An arginine juts from a helix of serine acetyltransferase, flanked by more arginines on the neighboring turns. Together they form a positively charged ridge along one side of the site considered here. Beside the ridge lies a short helix that ends at a glycine, and beyond that are loops rich in polar and acidic side chains.

The target's sequence is: MQRKPLKHYWHVEVLGGLDKPFSWLRLWRRVRRSRESHFLFWFRLADHLSRTGSRTLMSFAKGINNGLISRHGTEIMLGAQIDEGLAVGHGMGIVITRNVRIGKHFQIRQNTTIGIDGKGDAPIIIGDNVDIGANSCIIGTGIEIGDNVVIGAMSFVNKSIPADHTYITEKKSFVKPRHSAVQG

The starting binder, a miniprotein of 70 residues, is: MIEYEIILSDPNSSKAHAVDNKARRKLKFLLADLDDGDITEEELKEEFYRFGERKQKESGIKIKLIEIDN

A model of the two together, with the target as the first chain:
Amino acid sequence: MQRKPLKHYWHVEVLGGLDKPFSWLRLWRRVRRSRESHFLFWFRLADHLSRTGSRTLMSFAKGINNGLISRHGTEIMLGAQIDEGLAVGHGMGIVITRNVRIGKHFQIRQNTTIGIDGKGDAPIIIGDNVDIGANSCIIGTGIEIGDNVVIGAMSFVNKSIPADHTYITEKKSFVKPRHSAVQG
Amino acid sequence: MIEYEIILSDPNSSKAHAVDNKARRKLKFLLADLDDGDITEEELKEEFYRFGERKQKESGIKIKLIEIDN
Repeated sequence: MQRKPLKHYWHVEVLGGLDKPFSWLRLWRRVRRSRESHFLFWFRLADHLSRTGSRTLMSFAKGINNGLISRHGTEIMLGAQIDEGLAVGHGMGIVITRNVRIGKHFQIRQNTTIGIDGKGDAPIIIGDNVDIGANSCIIGTGIEIGDNVVIGAMSFVNKSIPADHTYITEKKSFVKPRHSAVQG
Repeated sequence: MIEYEIILSDPNSSKAHAVDNKARRKLKFLLADLDDGDITEEELKEEFYRFGERKQKESGIKIKLIEIDN
């Protein structure tokens, strides 16, 4: 993955892309008004600082990231390689391991974990335009999720998924009256 | 409150998810620009239409924006 300048990530993820010129005023306004933008702004800054090789800047990056966990309930471990266009939505309850490489325009929803199972060191690899539904888990070693994959809500994924597929978990439910024990 | 729905001409195409994802992201940011006062609703519709034409040229999938009346 080719790293881009910090400003590029902010332009894409907070300001909506390169169709309009970058503006510090628009950026600050958006960061103040949107929880997702606030998270993405600070996460990308922390990520940037963590890759400088400076121990001092790494300490600042860790402090920022810890603050994001406290404020947003969103943990993306420093070291995770996530390309441009990250979207975290509501964000609470997200945990992403550092042992991951994720492509462009990744969408992840609340209460979702991407984690390793401890069976090896191979990273989880996720392609471009992947959308993971809420309350899901991707847990494993060396799992590869192809481009344009959609993972439905409430999914447990421990295997690779080829590009252009939807991961569907069949669920059964039924409706039952609440008053079956009391008549009348 | 102004709500919109995105409709694709070929929702079962192998390209449909990527097109839908990009369209929803574009709309999200246009709505944010509208809320910030940077564009008007008419400008939002025009920008989304132009975006849709570019994606139709790239993918063959027509993108339509429908305003939902509350």

That central arginine is the target's R30, and its neighbors are R26, R29 and R33. The binder lays its first helix across the site, facing the ridge with D33, D36 and the loop residue D38. Its second helix reaches the target's D19 and K20. All structures and binding effects here are computed, and none comes from an experiment. Each new design is made from, and compared with, the best one so far, called the working design.

## Design 1: position 47

The first mutation is E to Y at position 47, in the binder's second helix. The glutamate forms a salt bridge with the target's K20.

Predicted affinity rises sharply, and this becomes the working design. The tyrosine lies against the same lysine. A lysine has a long hydrocarbon stem beneath its charge, and covering that stem with a ring may be worth more than a salt bridge that competes with water.

Contacts also shift farther away and may contribute. The binder's S14 meets the target's D164, and its A18 meets N129. Binder H17 gains a hydrogen bond to the target's D131 while leaving N129 and N148, and binder R25 loses its hydrogen bond to the backbone of the target's G85.

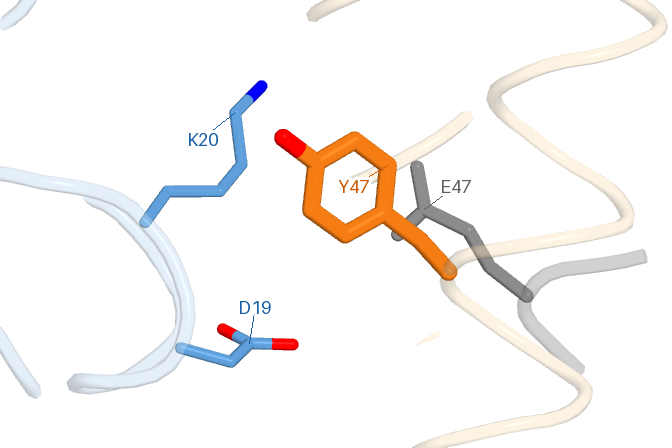
E to Y at position 47, with the old side chain in gray, the new one in orange and the target's D19 and K20 in blue. In every panel, a dashed line is a polar contact in that particular model; the text goes by what most predictions agree on, which may be fewer bonds.

## Design 2: positions 1 and 22

This design pairs M to S at position 1 with K to L at position 22. The terminal methionine has no stable contact with the target. The lysine, in the first helix, rests against the target's H105 and hydrogen bonds to its N129.

The pair comes out ahead in the prediction, and both mutations join Y47 in the working design. S1 stays clear of the target, while L22 keeps the H105 contact without the hydrogen bond. Binder R25 regains its bond to the target's G85 backbone and gives up a salt bridge with E36. Leucine plausibly offers the histidine ring a better nonpolar surface, but the effects of the two mutations cannot be separated.

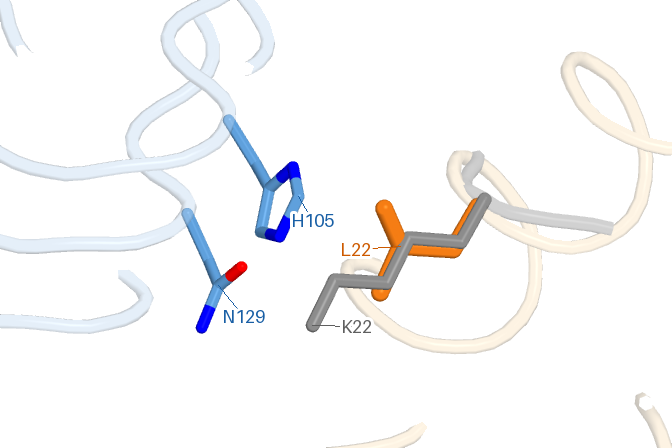
K to L at position 22, beside the target's H105 and N129.

## Design 3: position 16

Next comes A to G at position 16, where the alanine sits in the first helix without a lasting target contact.

Predicted affinity holds about level, and the mutation is not carried forward. Glycine makes no contact either. It tends to loosen helices, but no such cost shows here.

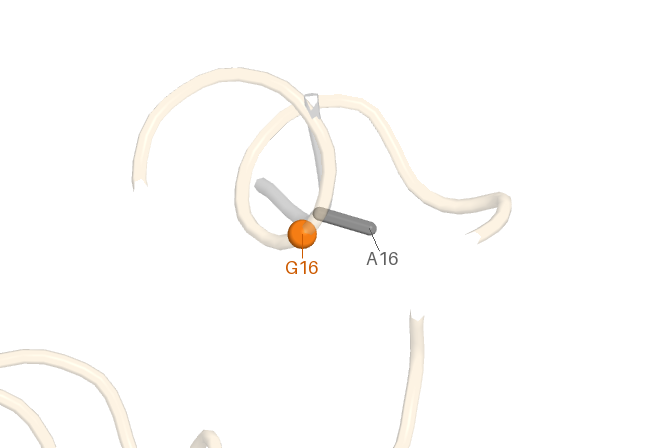
A to G at position 16, with no target residue near enough to draw.

## Design 4: position 31

Farther along the same helix, the mutation is L to Q at position 31. The leucine does not engage the target.

The swap is predicted to be harmless, though no gain, so the working design keeps leucine. Glutamine also stays out of the interface, which probably explains why a polar side chain serves as well as a greasy one.

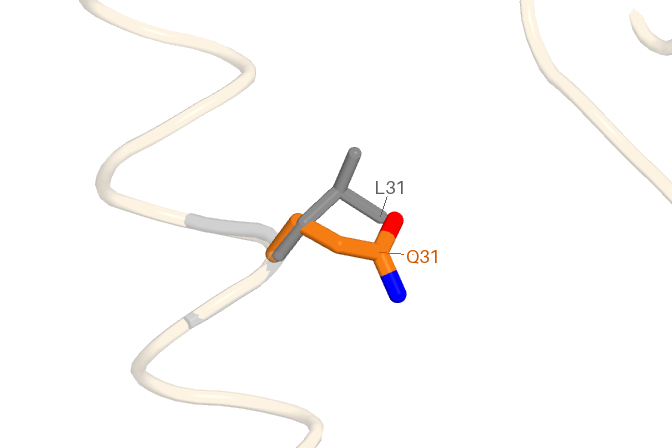
L to Q at position 31, with no target residue within drawing range.

## Design 5: position 15

K to R at position 15 exchanges one positive side chain for another early in the first helix. The lysine has no consistent partner on the target.

The design is predicted to bind about as tightly as before, and K15 stays. Arginine just grazes the target's N148 and D164, apparently too lightly to profit from the aspartate's opposite charge.

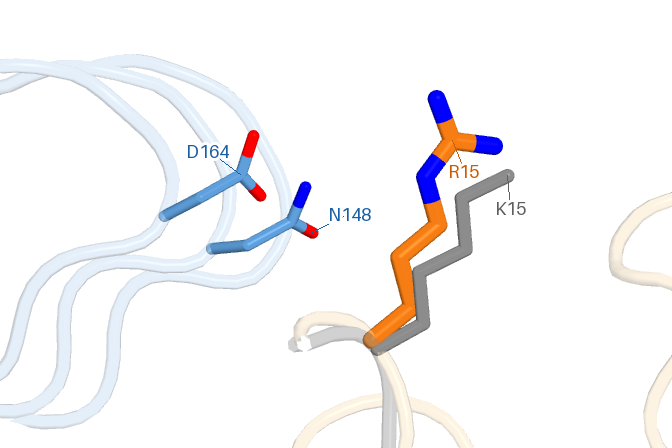
K to R at position 15, near the target's N148 and D164.

## Design 6: positions 28 and 33

The first helix takes K to R at position 28 and D to G at position 33. The lysine forms a salt bridge with the target's E36, and the aspartate pairs with the target's K20, R26 and R30.

Predicted affinity falls steeply, and neither mutation is kept. R28 preserves the bridge to E36, but G33 only brushes the target's R30. The likely cause is the removal of a negative charge from a cluster of positive ones, perhaps compounded by glycine weakening the helix. A contribution from R28 cannot be excluded.

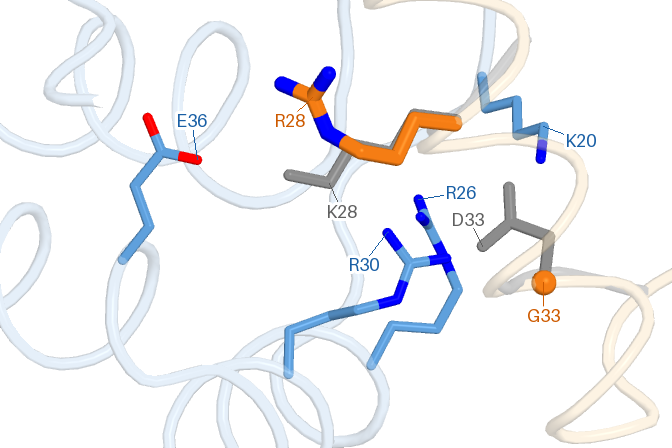
D to G at position 33 and K to R at position 28, with the target's K20, R26, R30 and E36.

## Design 7: positions 26 and 47

Here K to F at position 26 accompanies Y to W at position 47. The lysine, in the first helix, hydrogen bonds to the backbone of the target's G16 and forms a salt bridge with its D19. The tyrosine covers the target's K20.

This design is predicted to bind more weakly and is set aside. F26 leans on D19 but can replace neither polar interaction, while W47 spreads over the target's D19, K20 and P21. Binder S14 gains a hydrogen bond to the target's D164, and binder L30 reaches K20, but the binder's F29 and D38 lose their packing against the target's E13 and R26, respectively. Putting a nonpolar ring where an aspartate had a positive partner is a plausible cost, although the bulkier tryptophan may share the blame.

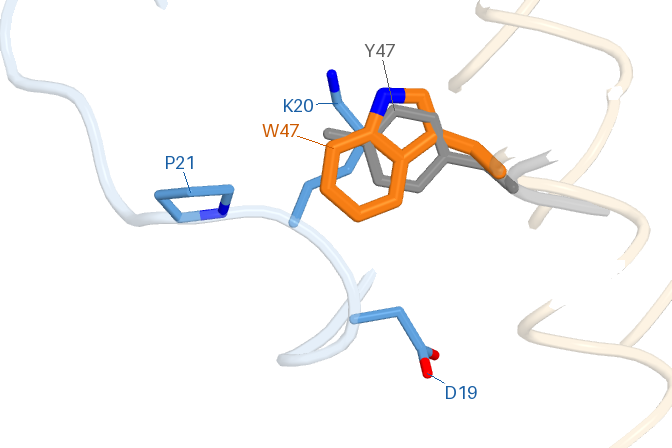
Y to W at position 47, with the target's D19, K20 and P21.

## Design 8: position 14

The mutation is S to P at position 14, in the loop just before the first helix. The serine sits against the target's D164.

The prediction is essentially a tie, so serine remains. Proline touches the same aspartate. Its rigid ring is often tolerated at the entrance to a helix, and it finds no new partner here.

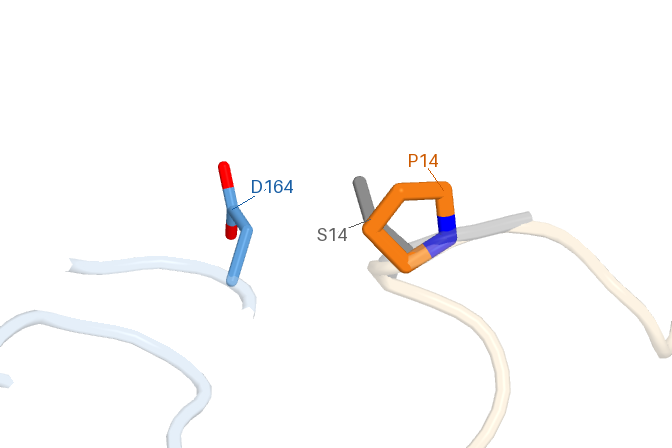
S to P at position 14, next to the target's D164.

## Design 9: positions 14 and 44

S to P at position 14 returns, now with L to M at position 44. The serine touches the target's D164, while the leucine, in the second helix, makes no regular target contact.

Predicted affinity hardly moves, and the working design is unchanged. P14 again meets D164, and M44 stays off the target. Since proline alone is neutral, the methionine appears to be neutral too.

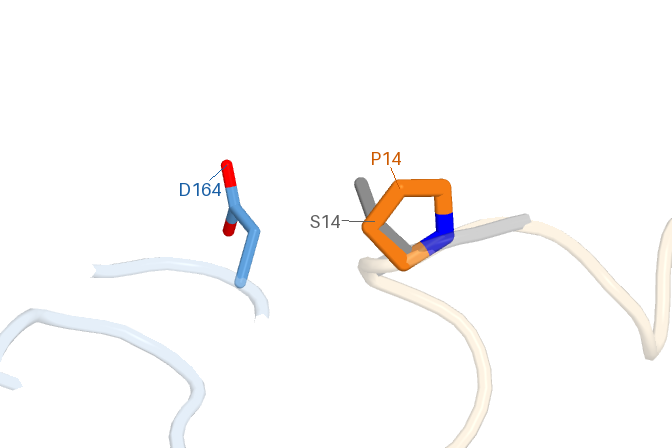
S to P at position 14 in this pairing, shown with the target's D164.

## Design 10: position 29

F to L at position 29 shrinks a hydrophobic side chain in the first helix. The phenylalanine lies across the target's E13, V14, L15 and G16, where the short helix runs into a loop.

Leucine comes out behind in the prediction, so F29 stays. Of that stretch, L29 reaches only G16. Binder R25 turns from the target's G85 toward its E13 backbone and E36, and binder A32 settles against the target's R30, evidently without making up the difference. Glycine leaves the backbone exposed, and a broad, flat ring probably covers such a surface better than a shorter, branched side chain.

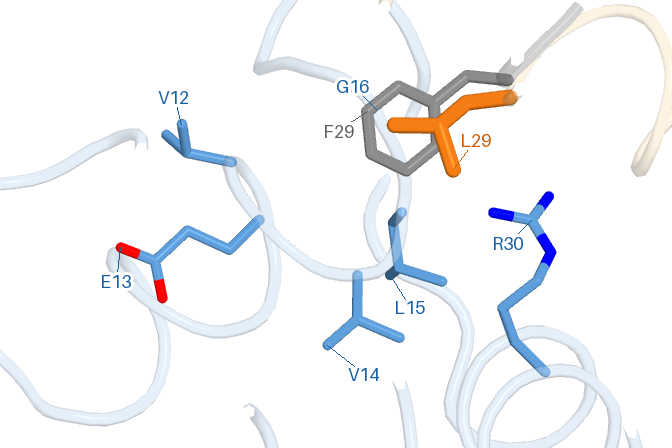
F to L at position 29, with the target's V12 through G16 and R30.

## Design 11: positions 14 and 63

This time S to P at position 14 comes with I to V at position 63. The serine contacts the target's D164, and the isoleucine, in the second strand, lies outside the interface.

The combination is predicted to be harmless but offers no advantage, and it is not adopted. Proline keeps the D164 contact, and valine makes none. Trimming this strand residue seems to matter little to the binding face.

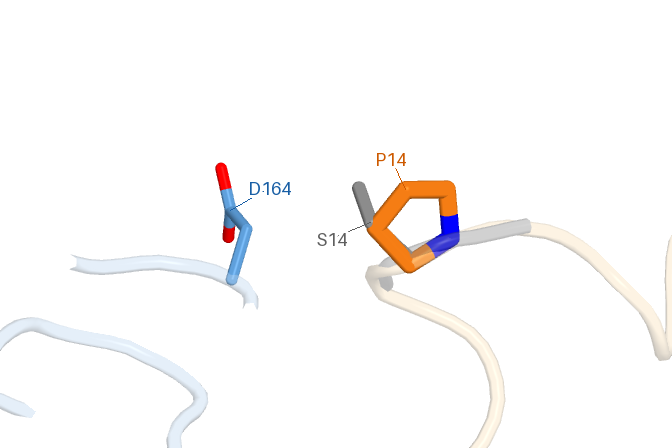
S to P at position 14, with the target's D164 alongside.

## Design 12: position 25

R to S at position 25 shortens a long side chain in the middle of the first helix. The arginine hydrogen bonds to the backbone of the target's G85 and rests on its A87.

Predicted affinity stays about the same, and the working design retains arginine. Serine has no stable contact with the target, so the lost interactions alone would not suggest this tie. The arginine switches partners from one design to another, which may mean that none of them holds it firmly.

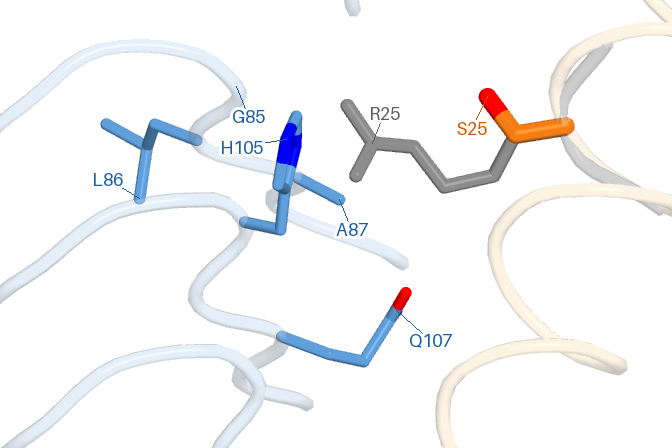
R to S at position 25, facing the target's G85, L86, A87, H105 and Q107.

## Design 13: position 30

The mutation is L to R at position 30 of the binder's first helix. The leucine has no persistent contact with the target.

The change is predicted to be very harmful and is dropped. The computation cannot place this variant reliably on the target, so there are no new contacts to interpret. The position lies near the target's K20, and an added positive charge might be repelled there. Arginine could also disturb the binder's own packing.

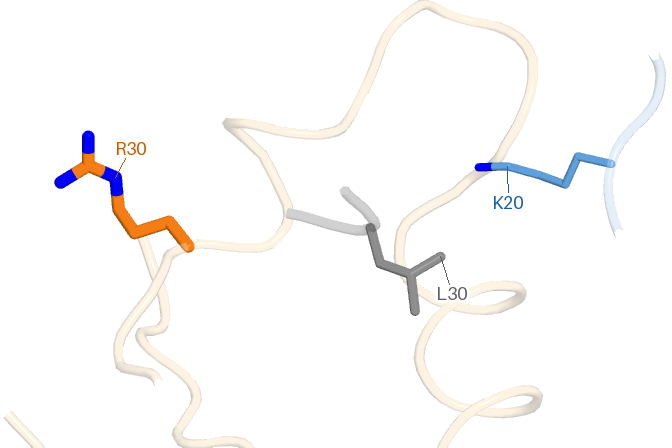
L to R at position 30, with the variant laid onto the working design's pose near the target's K20.

## Design 14: position 39

I to Q at position 39 alters the loop between the binder's helices, where the isoleucine only skims the target's K20.

The design draws level in the prediction, and I39 stays. Glutamine forms a hydrogen bond with K20, while the neighboring binder residue D38 stops packing against the target's R26. The gain and loss may cancel, or an exposed hydrogen bond may simply be worth little.

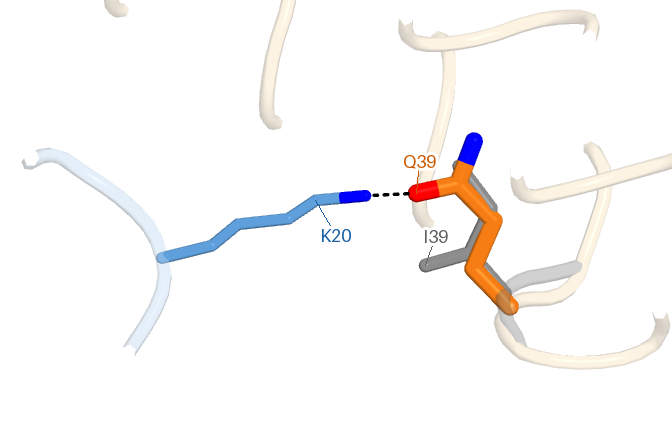
I to Q at position 39, beside the target's K20.

## Design 15: positions 26 and 30

K to N at position 26 is combined with L to M at position 30. The lysine holds the target's G16 backbone and D19, whereas the leucine has no settled target partner.

Predicted affinity falls, and both mutations are discarded. N26 makes only glancing contact with G16 and D19, as M30 does with the target's K20. Binder K28 also loses its salt bridge to the target's E36, and binder F29 slips off E13. Asparagine is uncharged and probably too short to do the lysine's job. Both designs that replace K26 fare worse, which points to that residue, though each carries a second mutation.

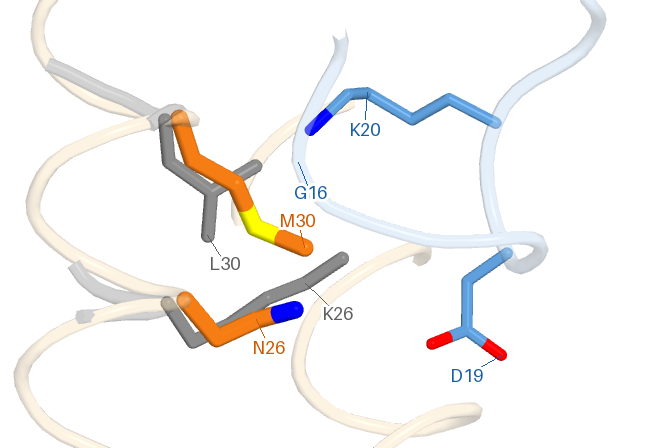
K to N at position 26 and L to M at position 30, with the target's G16, D19 and K20.

## Design 16: position 64

K to E at position 64 reverses a charge on the second strand, where the lysine does not engage the target.

Predicted binding is about unchanged, and the lysine is retained. Glutamate finds no partner either, presumably because it lies too far from the target's charges.

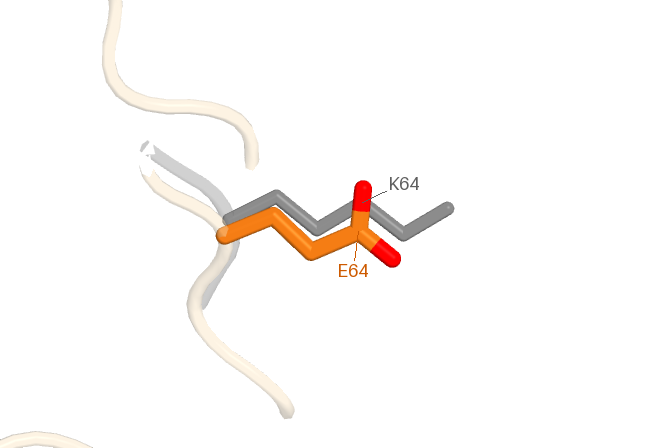
K to E at position 64, with no target residue close enough to show.

## What this target wants

The best design overall is design 2, which is predicted to bind far more tightly than the start, with a confidently modelled interface. It carries M to S at position 1, K to L at position 22 and E to Y at position 47.

Its sequence is: SIEYEIILSDPNSSKAHAVDNLARRKLKFLLADLDDGDITEEELKEYFYRFGERKQKESGIKIKLIEIDN

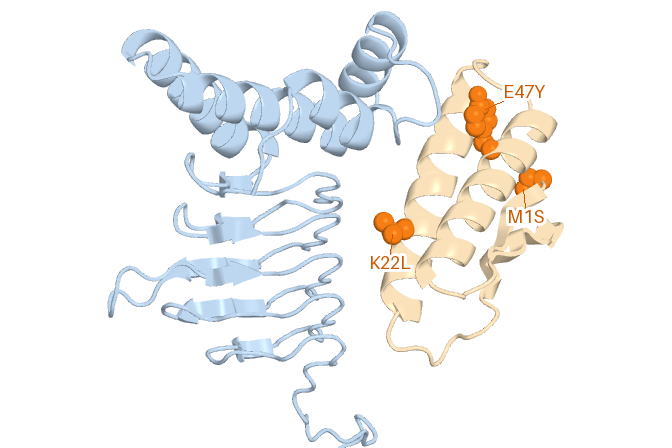
The final complex, with the target in pale blue, the binder in pale orange and the side chains that differ from the start as orange spheres.

The predictions favor a binder that matches the target's charges patch by patch. Acidic side chains at binder positions 33, 36 and 38 face the arginine ridge, although only 33 is probed, and then alongside another mutation. A long, positive side chain at 26 suits the target's D19 and G16 backbone. Binder R54 also pairs with D19, and binder K28 with E36.

Around these charges, the predictions favor aromatic rings: phenylalanine at 29 over the target's E13 to G16, and tyrosine at 47 against its K20. Leucine at 22, beside the target's H105, probably helps as well.

The changes to avoid are shrinking the ring at 29, placing arginine at 30 and, on the evidence of paired mutations, removing the charge at 26 or 33. Position 25 tolerates serine, while the substitutions tried at the rim (14, 15 and 39) and off the interface (16, 31, 44, 63 and 64) leave predicted affinity about where it is.